# Refining a helical minibinder against a SixA family phosphatase

The starting design was a 63-residue minibinder with three helices. It had no reliably predicted position on its target, a SixA phosphatase family protein from an unclassified Nocardioides.

Target sequence, possibly one domain of the protein: EALELLTYTHDRATLAEAVRQRRRTHALVVVRHGRARARSAWRRDDAERPLLRAGEQQAERLVPLLAAYGVTRLVSSTSRRCLQTLEPYAHMTGWELETRRRLSEEGASPAGVRRVVGDALARVDHGSSLALCTHRPVLPEVFDALGLDDPGLDPGEVLVVHLRKGRVAGTERHLVR

Starting binder: MKKKLTDKDFDEIAEIAIEIVKKVGDPMEAMKLFFDEVVKDLDRENQKEALSFFGEVLKAKLR

Structure prediction before any mutation:
């Protein structure tokens, strides 16, 4: 760790350049919530079904990832497992954790998801970088609205969509273990 | 009041970030301290850049 940190500090000019390059595009970070308790093991409202400890660890590991892409806007489904996935970053930064029922399994529809994604794209076009957290069955509609093939995100995985002037400039995929 | 971060400003921020990561073992507390000491008083554009830099430092530590 100490040797890795020393190497990292000797490369800081290169890191600063990479960070500046990311600022020339804005990011929409699409997040699949972390590992949650199995539905078969949960007797309450499904919207209240929480993350497992592994999912909580994924949420914590998302903090440096979201920071590295300069995320200052957070949008989640109304389900607890999605809220929990973004909560460590929201708590640490004080950024508002906004909710949209249209991103939940219960409230999603093709038109509703397109509206949420469209609003998010408009905010990114105005200079925000934004994380959007949702669920496996909703993600195909999200990617369709973005004009992208669905990469098949695993729990806690993200696809970073780089936008320039409203157009996709590139993507980066990250699995947070 | 908007301040563009220069290379010298980034060098100072980098030294602060490394010092925090060395002294504060918990990554969540390290990020909170960095946010409170460096990020919160910057304008939004500079906040994004400073957060991005510290996030990369934390990612390197967590590997």
């Amino acid at each position: 760790e100490a040797l890795e940190l020393l190497t990292y500090t000797h490369d800081r000019a290169t890191l600063a350049e990479a960070v500046r390059q990311r600022r020339r595009t804005h990011a929409l970070v699409v997040v699949r919530h972390g590992r949650a308790r199995a539905r078969s093991a949960w007797r309450r409202d499904d919207a209240e079904r929480p993350l497992l400890r592994a999912g909580e660890q994924q949420a914590e590991r998302l903090v440096p990832l979201l920071a590295a892409y300069g995320v200052t806007r957070l949008v989640s489904s109304t389900s607890r497992r999605c809220l929990q996935t973004l909560e460590p970053y929201a708590h640490m930064t004080g950024w508002e954790l906004e909710t949209r029922r249209r991103l939940s399994e219960e409230g999603a529809s093709p038109a509703g998801v397109r509206r949420v994604v469209g609003d998010a794209l408009a905010r990114v076009d105005h200079g925000s970088s934004l994380a959007l957290c949702t669920h496996r069955p909703v993600l195909p509609e999200v990617f369709d609205a973005l004009g992208l093939d669905d990469p098949g995100l695993d729990p806690g995985e993200v696809l970073v969509v780089h936008l320039r002037k409203g157009r996709v400039a590139g993507t980066e995929r990250h699995l947070v273990r | 009041m908007k301040k563009k971060l220069t290379d010298k400003d980034f060098d100072e921020i980098a030294e602060i970030a490394i010092e925090i990561v060395k002294k504060v073992g918990d990554p969540m507390e390290a990020m909170k301290l960095f946010f409170d000491e460096v990020v919160k008083d910057l304008d939004r554009e500079n906040q994004k850049e400073a957060l991005s830099f510290f996030g990369e430092v934390l990612k390197a530590k967590l590997r």

None of these binders was made or assayed, and all structures and binding effects were computed. Each step applied replacements to the best design so far and was judged against it.

## 1. Q47K+L58I+K59L

Q47K+L58I+K59L was expected to help and was carried forward. Binder helix 3 now had a defined position: its Lys47 lay against target Trp95, its Ile58 against target Pro64, and its Leu59 against target Pro64, Leu65 and Ala68. Leucine plausibly suited that nonpolar patch better than a charged lysine, although the replacements were not tested separately.

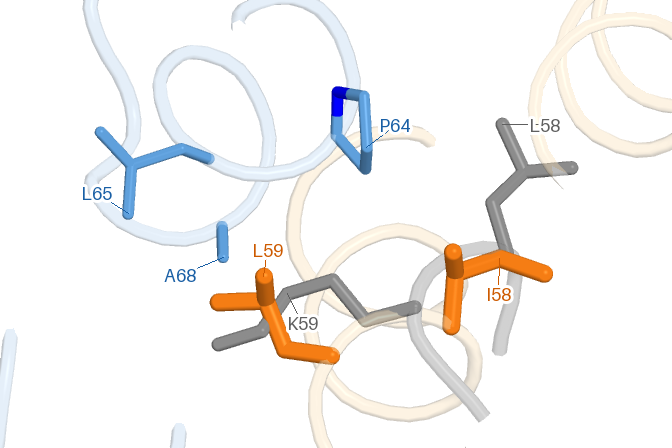
K59L and L58I beside target Pro64, Leu65 and Ala68, with old side chains gray, new ones orange and target residues blue. These views use one predicted model apiece and draw its polar contacts as dashes; the discussion ignores those that don't recur across predictions.

## 2. L51K+V57N+R63Q

L51K+V57N+R63Q gave a far poorer predicted binder and was discarded. The variant could not be placed reliably. Binder Leu51 had grazed target Ala67, Met92 and Thr93, and binder Val57 had grazed target Leu15, while the binder's Arg63 had no stable partner. Making two hydrophobic interface positions polar may have been the cost.

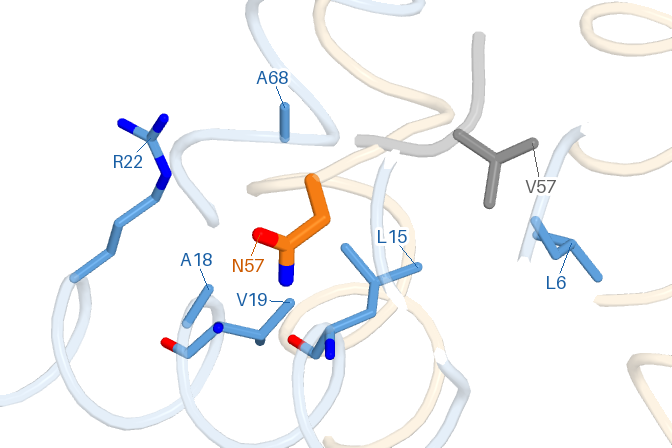
V57N, overlaid on the earlier pose, near target Leu6, Leu15 and Val19.

## 3. D11E+F35Y+A60E

D11E+F35Y+A60E was computed to be unfavorable and was dropped. In binder helix 2, Tyr35 kept phenylalanine's contacts with target Met92 and Thr93 and added a hydrogen bond to the Met92 backbone. Binder positions 11 and 60 stayed off the target, but binder Glu56 lost its contact with target Ala68. An extra hydrogen bond did not guarantee improvement.

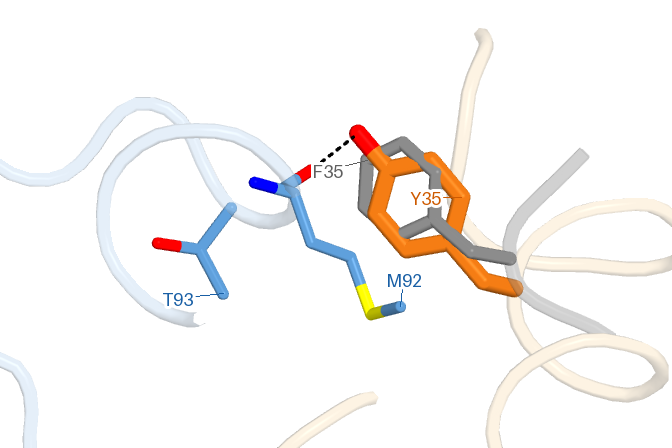
F35Y beside target Met92 and Thr93.

## 4. I18R+S52W

With I18R+S52W, the design was predicted to bind more weakly and was set aside. Its placement became uncertain. Ser52 in binder helix 3 had hydrogen-bonded to the backbone of target Ala68, a close approach that a bulky indole probably could not reproduce. In binder helix 1, Ile18 had brushed target Arg12, which might repel another arginine.

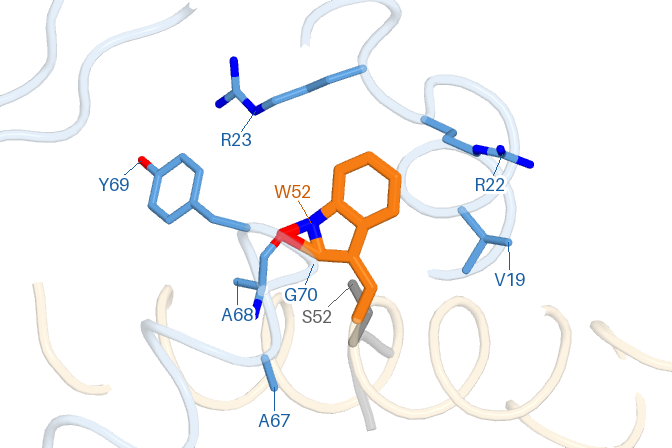
S52W among target Val19, Arg22, Arg23 and Ala68.

## 5. R44S+L51E

R44S+L51E was expected to hurt greatly and was rejected. No dependable pose remained. Binder Arg44 had rested on target Trp95, despite the like charge of nearby target Arg73, and serine may have been too short to do so. Binder Leu51 had now been exchanged for both charges with poor results, suggesting a nonpolar preference, though neither exchange came alone.

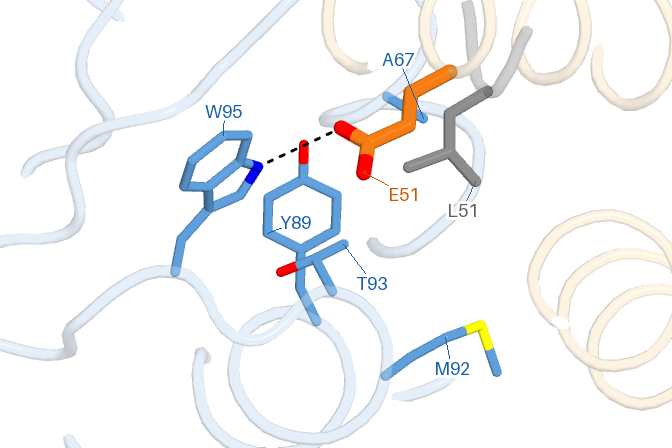
L51E near target Ala67, Met92, Thr93 and Trp95.

## 6. E15F+E49Q

Much weaker binding was predicted for E15F+E49Q, which was not kept. The binder lost its defined position, although its Glu15 had only skimmed target Arg12 and its Glu49 had no lasting contact. Removing negative charge near an arginine-rich surface might have mattered, but these sparse contacts did not explain so large a loss.

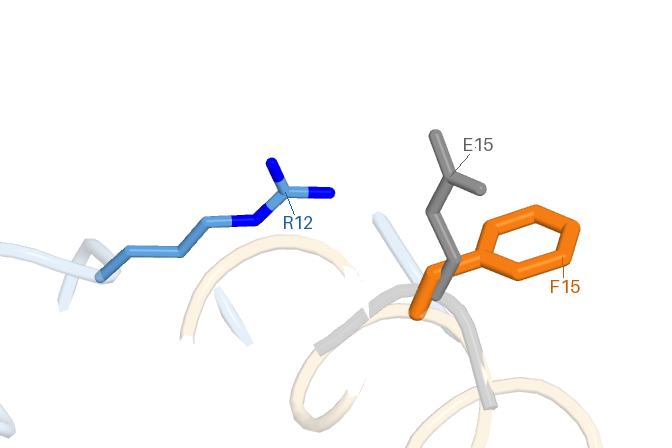
E15F, superimposed on the earlier pose, beside target Arg12.

## 7. F35K+E56N

F35K+E56N produced a better predicted binder, which became the best design so far. Binder Lys35 retained contact with target Met92 but not Thr93. Binder Asn56 stayed against target Ala68 and added hydrogen bonds to target Tyr8 and Arg22, in keeping with an amide's ability to both donate and accept them.

Elsewhere, binder Met28 reached target Met92, binder Lys47 hydrogen-bonded to the backbone of target Thr93, and binder Glu49 met target Arg23. The benefit may therefore have been spread across the interface.

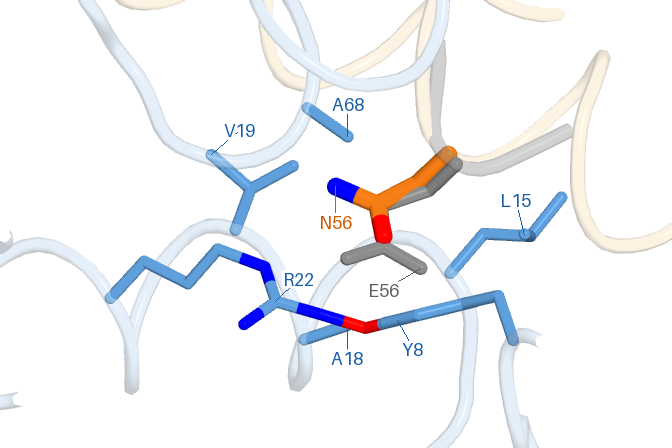
E56N among target Tyr8, Arg22 and Ala68.

## 8. S52M+G55W

S52M+G55W was computed to be strongly unfavorable and was discarded. The variant had no settled pose. Methionine lacked the hydroxyl that binder Ser52 could offer the backbone of target Ala68. Binder Gly55 had lain lightly against target Pro64, Ala67 and Ala68, probably with little room to spare. Either larger side chain could have pushed the helices apart.

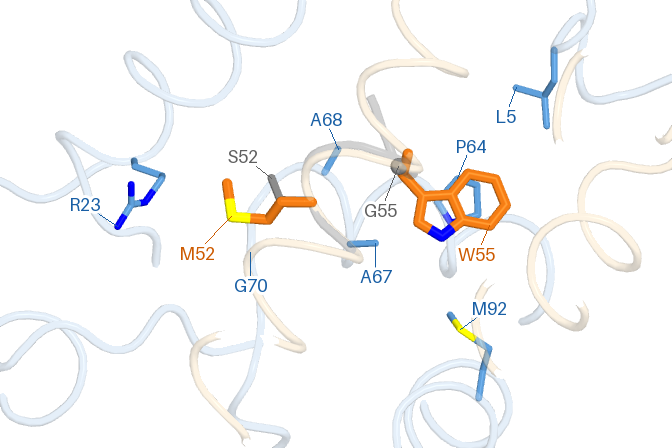
S52M and G55W facing target Pro64, Ala67 and Ala68.

## 9. K35F+V57I+I58L

K35F+V57I+I58L was expected to hurt, so the step 7 design stood. Binder Phe35 regained target Thr93 alongside Met92, binder Ile57 reached target Leu6 as well as Leu15, and binder Leu58 stayed on target Pro64. The contacts did not account for the result, since the added packing brought no net benefit.

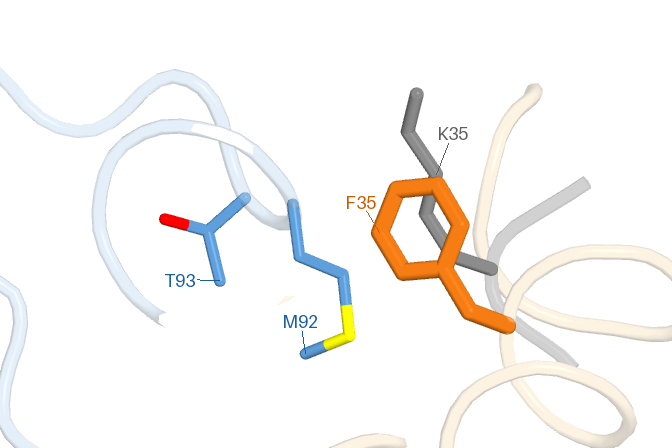
K35F next to target Met92 and Thr93.

## 10. D7W+L59I

The D7W+L59I variant was a poorer predicted binder and was dropped. Binder position 7 had no regular partner before or after. Binder Leu59 had touched target Tyr8, Pro64, Leu65 and Ala68, whereas isoleucine kept only Pro64 and Leu65. Branching closer to the backbone may have made it a poorer fit despite its similar hydrophobicity.

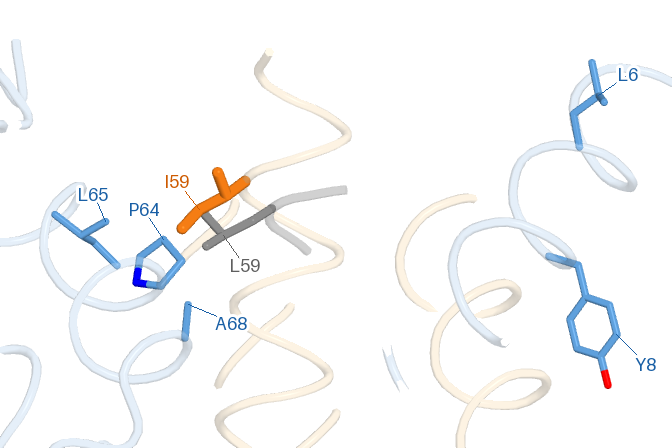
L59I beside target Tyr8, Pro64, Leu65 and Ala68.

## 11. E49Q+G55W

E49Q+G55W was predicted to bind far more weakly and was rejected. The pose again became unreliable. Neutral glutamine could not preserve the salt bridge from binder Glu49 to target Arg23, and tryptophan at binder position 55 probably crowded the target helix. Each replacement had already appeared in a large loss, so neither could be singled out.

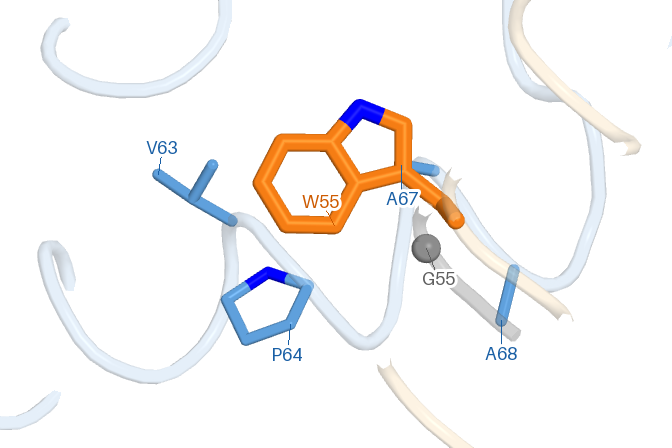
G55W opposite target Val63, Pro64, Ala67 and Ala68.

## 12. F10Y+L62R

F10Y+L62R left predicted binding about the same and was not adopted. In binder helix 1, Tyr10 turned phenylalanine's glancing contact with target Arg23 into a hydrogen bond. Binder Arg62 brushed target Arg61 and Pro64, where leucine had made no consistent contact. These additions either mattered little or were offset.

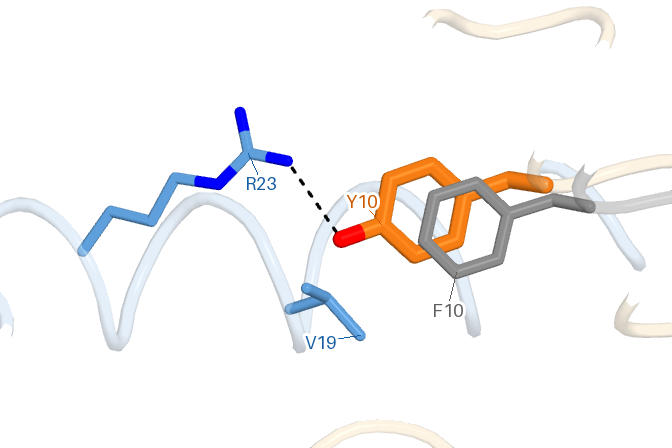
F10Y near target Val19 and Arg23.

## 13. E49Y+R63K

E49Y+R63K was computed to be unfavorable and was set aside. Binder Tyr49 still lay against target Arg23 but could not form glutamate's salt bridge. The binder's terminal Lys63 lost arginine's faint contact with target His10, while binder Phe53 gained one with target Ala16. The missing negative charge was a possible cause.

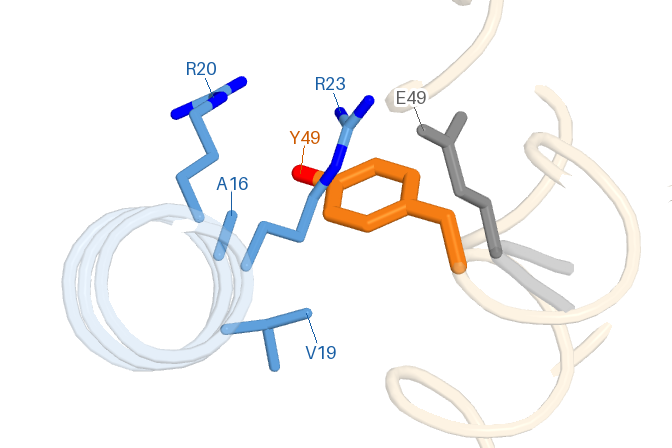
E49Y beside target Ala16, Arg20 and Arg23.

## 14. E49D+K61Y

The design carrying E49D+K61Y was predicted to bind more tightly and became the best design so far. Near the end of binder helix 3, Tyr61 settled against target Tyr8 and Leu15, where lysine had found no partner. Binder Asp49 kept its charge but lost steady contact with target Arg23, so that salt bridge appeared dispensable here.

Binder Glu15 also gained a salt bridge to target Arg12 and binder Phe53 met target Ala16, while binder Met31 left target Pro64. The new aromatic packing plausibly helped to outweigh the losses.

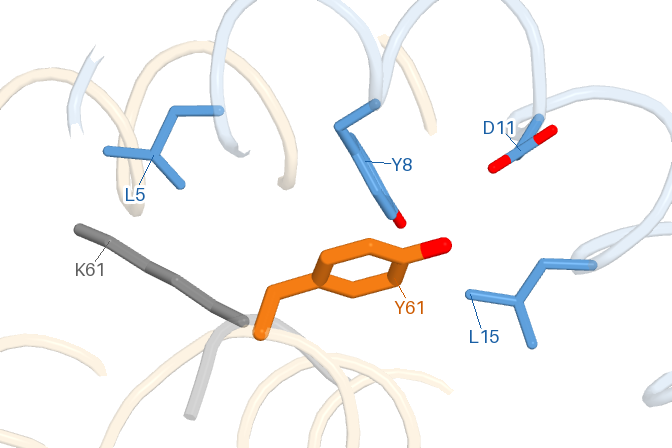
K61Y near target Tyr8 and Leu15.

## 15. F10R+E15D+K48R

A far poorer predicted binder came from F10R+E15D+K48R, and it was discarded. Binder Asp15 kept the salt bridge to target Arg12 but lost glutamate's packing there. Binder Arg48 contacted target Gly70 and Thr72, as lysine had. Binder position 10, previously unengaged, now held a positive charge near target Arg20 and Arg23, making repulsion a likely contributor.

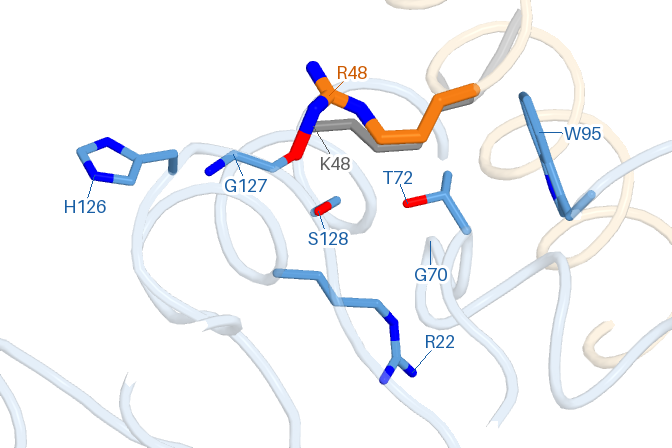
K48R beside target Gly70 and Thr72.

## 16. P27F+R63M

P27F+R63M was computed to be favorable and was carried forward. In binder helix 2, Pro27 had scarcely reached target Pro64, whereas phenylalanine covered target Glu60, Arg61 and Pro64. Binder Met63 also lay against target Arg61 and Pro64, replacing an arginine without stable contacts. Broader nonpolar coverage probably compensated for the lost salt bridge between binder Glu15 and target Arg12.

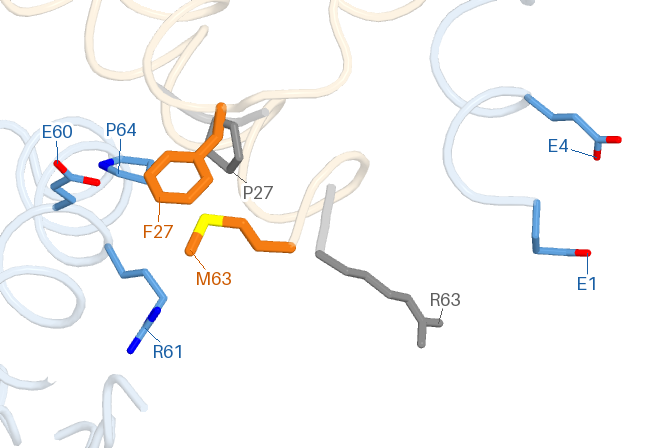
P27F and R63M around target Glu60, Arg61 and Pro64.

## 17. M31W+N56I+I58T

M31W+N56I+I58T was expected to hurt severely and was rejected. Binder Trp31 stayed on target Met92 and hydrogen-bonded to its backbone, but binder positions 28 and 31 both lost target Val63. Binder Ile56 touched target Val19 as well as Ala68, binder Leu51 gained target Trp95, and binder Thr58 remained on target Pro64. Uncovering Val63, or setting a smaller, more polar group against Pro64, may have outweighed the gains.

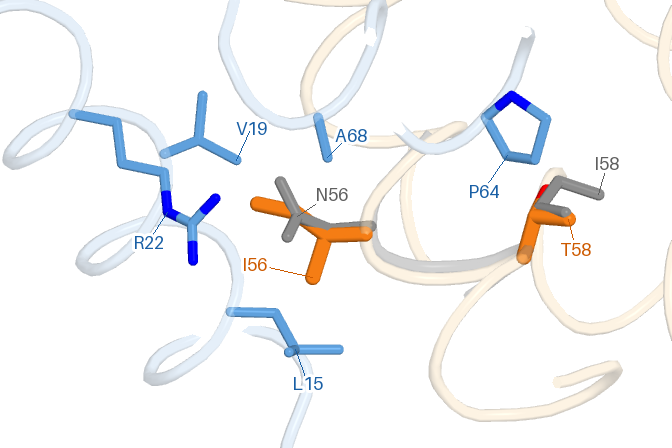
N56I and I58T near target Val19, Pro64 and Ala68.

## The final design and what the target favors

The best design overall came from step 16. It carried P27F+F35K+Q47K+E49D+E56N+L58I+K59L+K61Y+R63M and was a far better predicted binder than the start, with a confidently modelled interface.

Final binder: MKKKLTDKDFDEIAEIAIEIVKKVGDFMEAMKLFKDEVVKDLDRENKKDALSFFGNVILAYLM

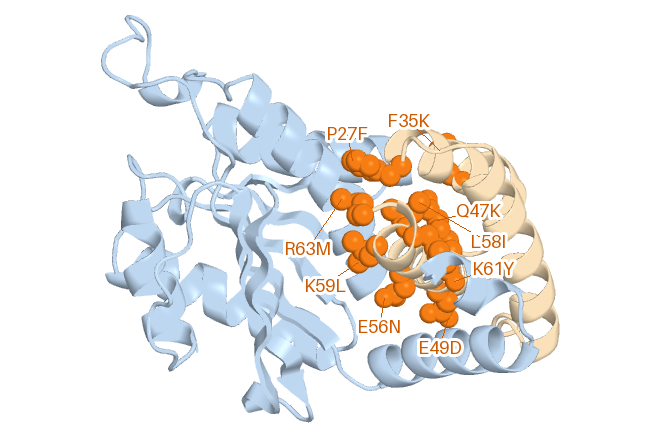
The final complex, with the target pale blue, the binder pale orange and side chains that differ from the start as orange spheres.

The predictions favored nonpolar coverage of the target helix around Pro64 and Leu65, supplied by binder Phe27, Ile58, Leu59 and Met63. Binder Met28 and Met31 covered target Val63 and Met92, with binder Lys32 and Lys35 also against Met92. Hydrophobic binder residues Phe53, Val57 and Tyr61 met a patch including target Leu3, Leu6, Leu15 and Val19. In the final model, Tyr61 lay against target Ala2, Leu3 and Leu6 and hydrogen-bonded to the Leu3 backbone.

Near target Ala68, compact binder residues were preferred: Ser52 with its backbone hydrogen bond, Gly55 and Asn56. The long side chains of binder Arg44 and Lys47 rested on target Trp95, and binder Leu51 on target Thr93. Acidic binder residues suited target Arg20 and Arg23, which finally paired with binder Asp7 and Asp49, respectively.

Because replacements always came in groups, these preferences remained inferences. Within that limit, the predictions favored avoiding bulk at binder positions 52 and 55, charge at 51, polar groups at 57 and 58, a positive charge at 10, and loss of the negative charge at 49.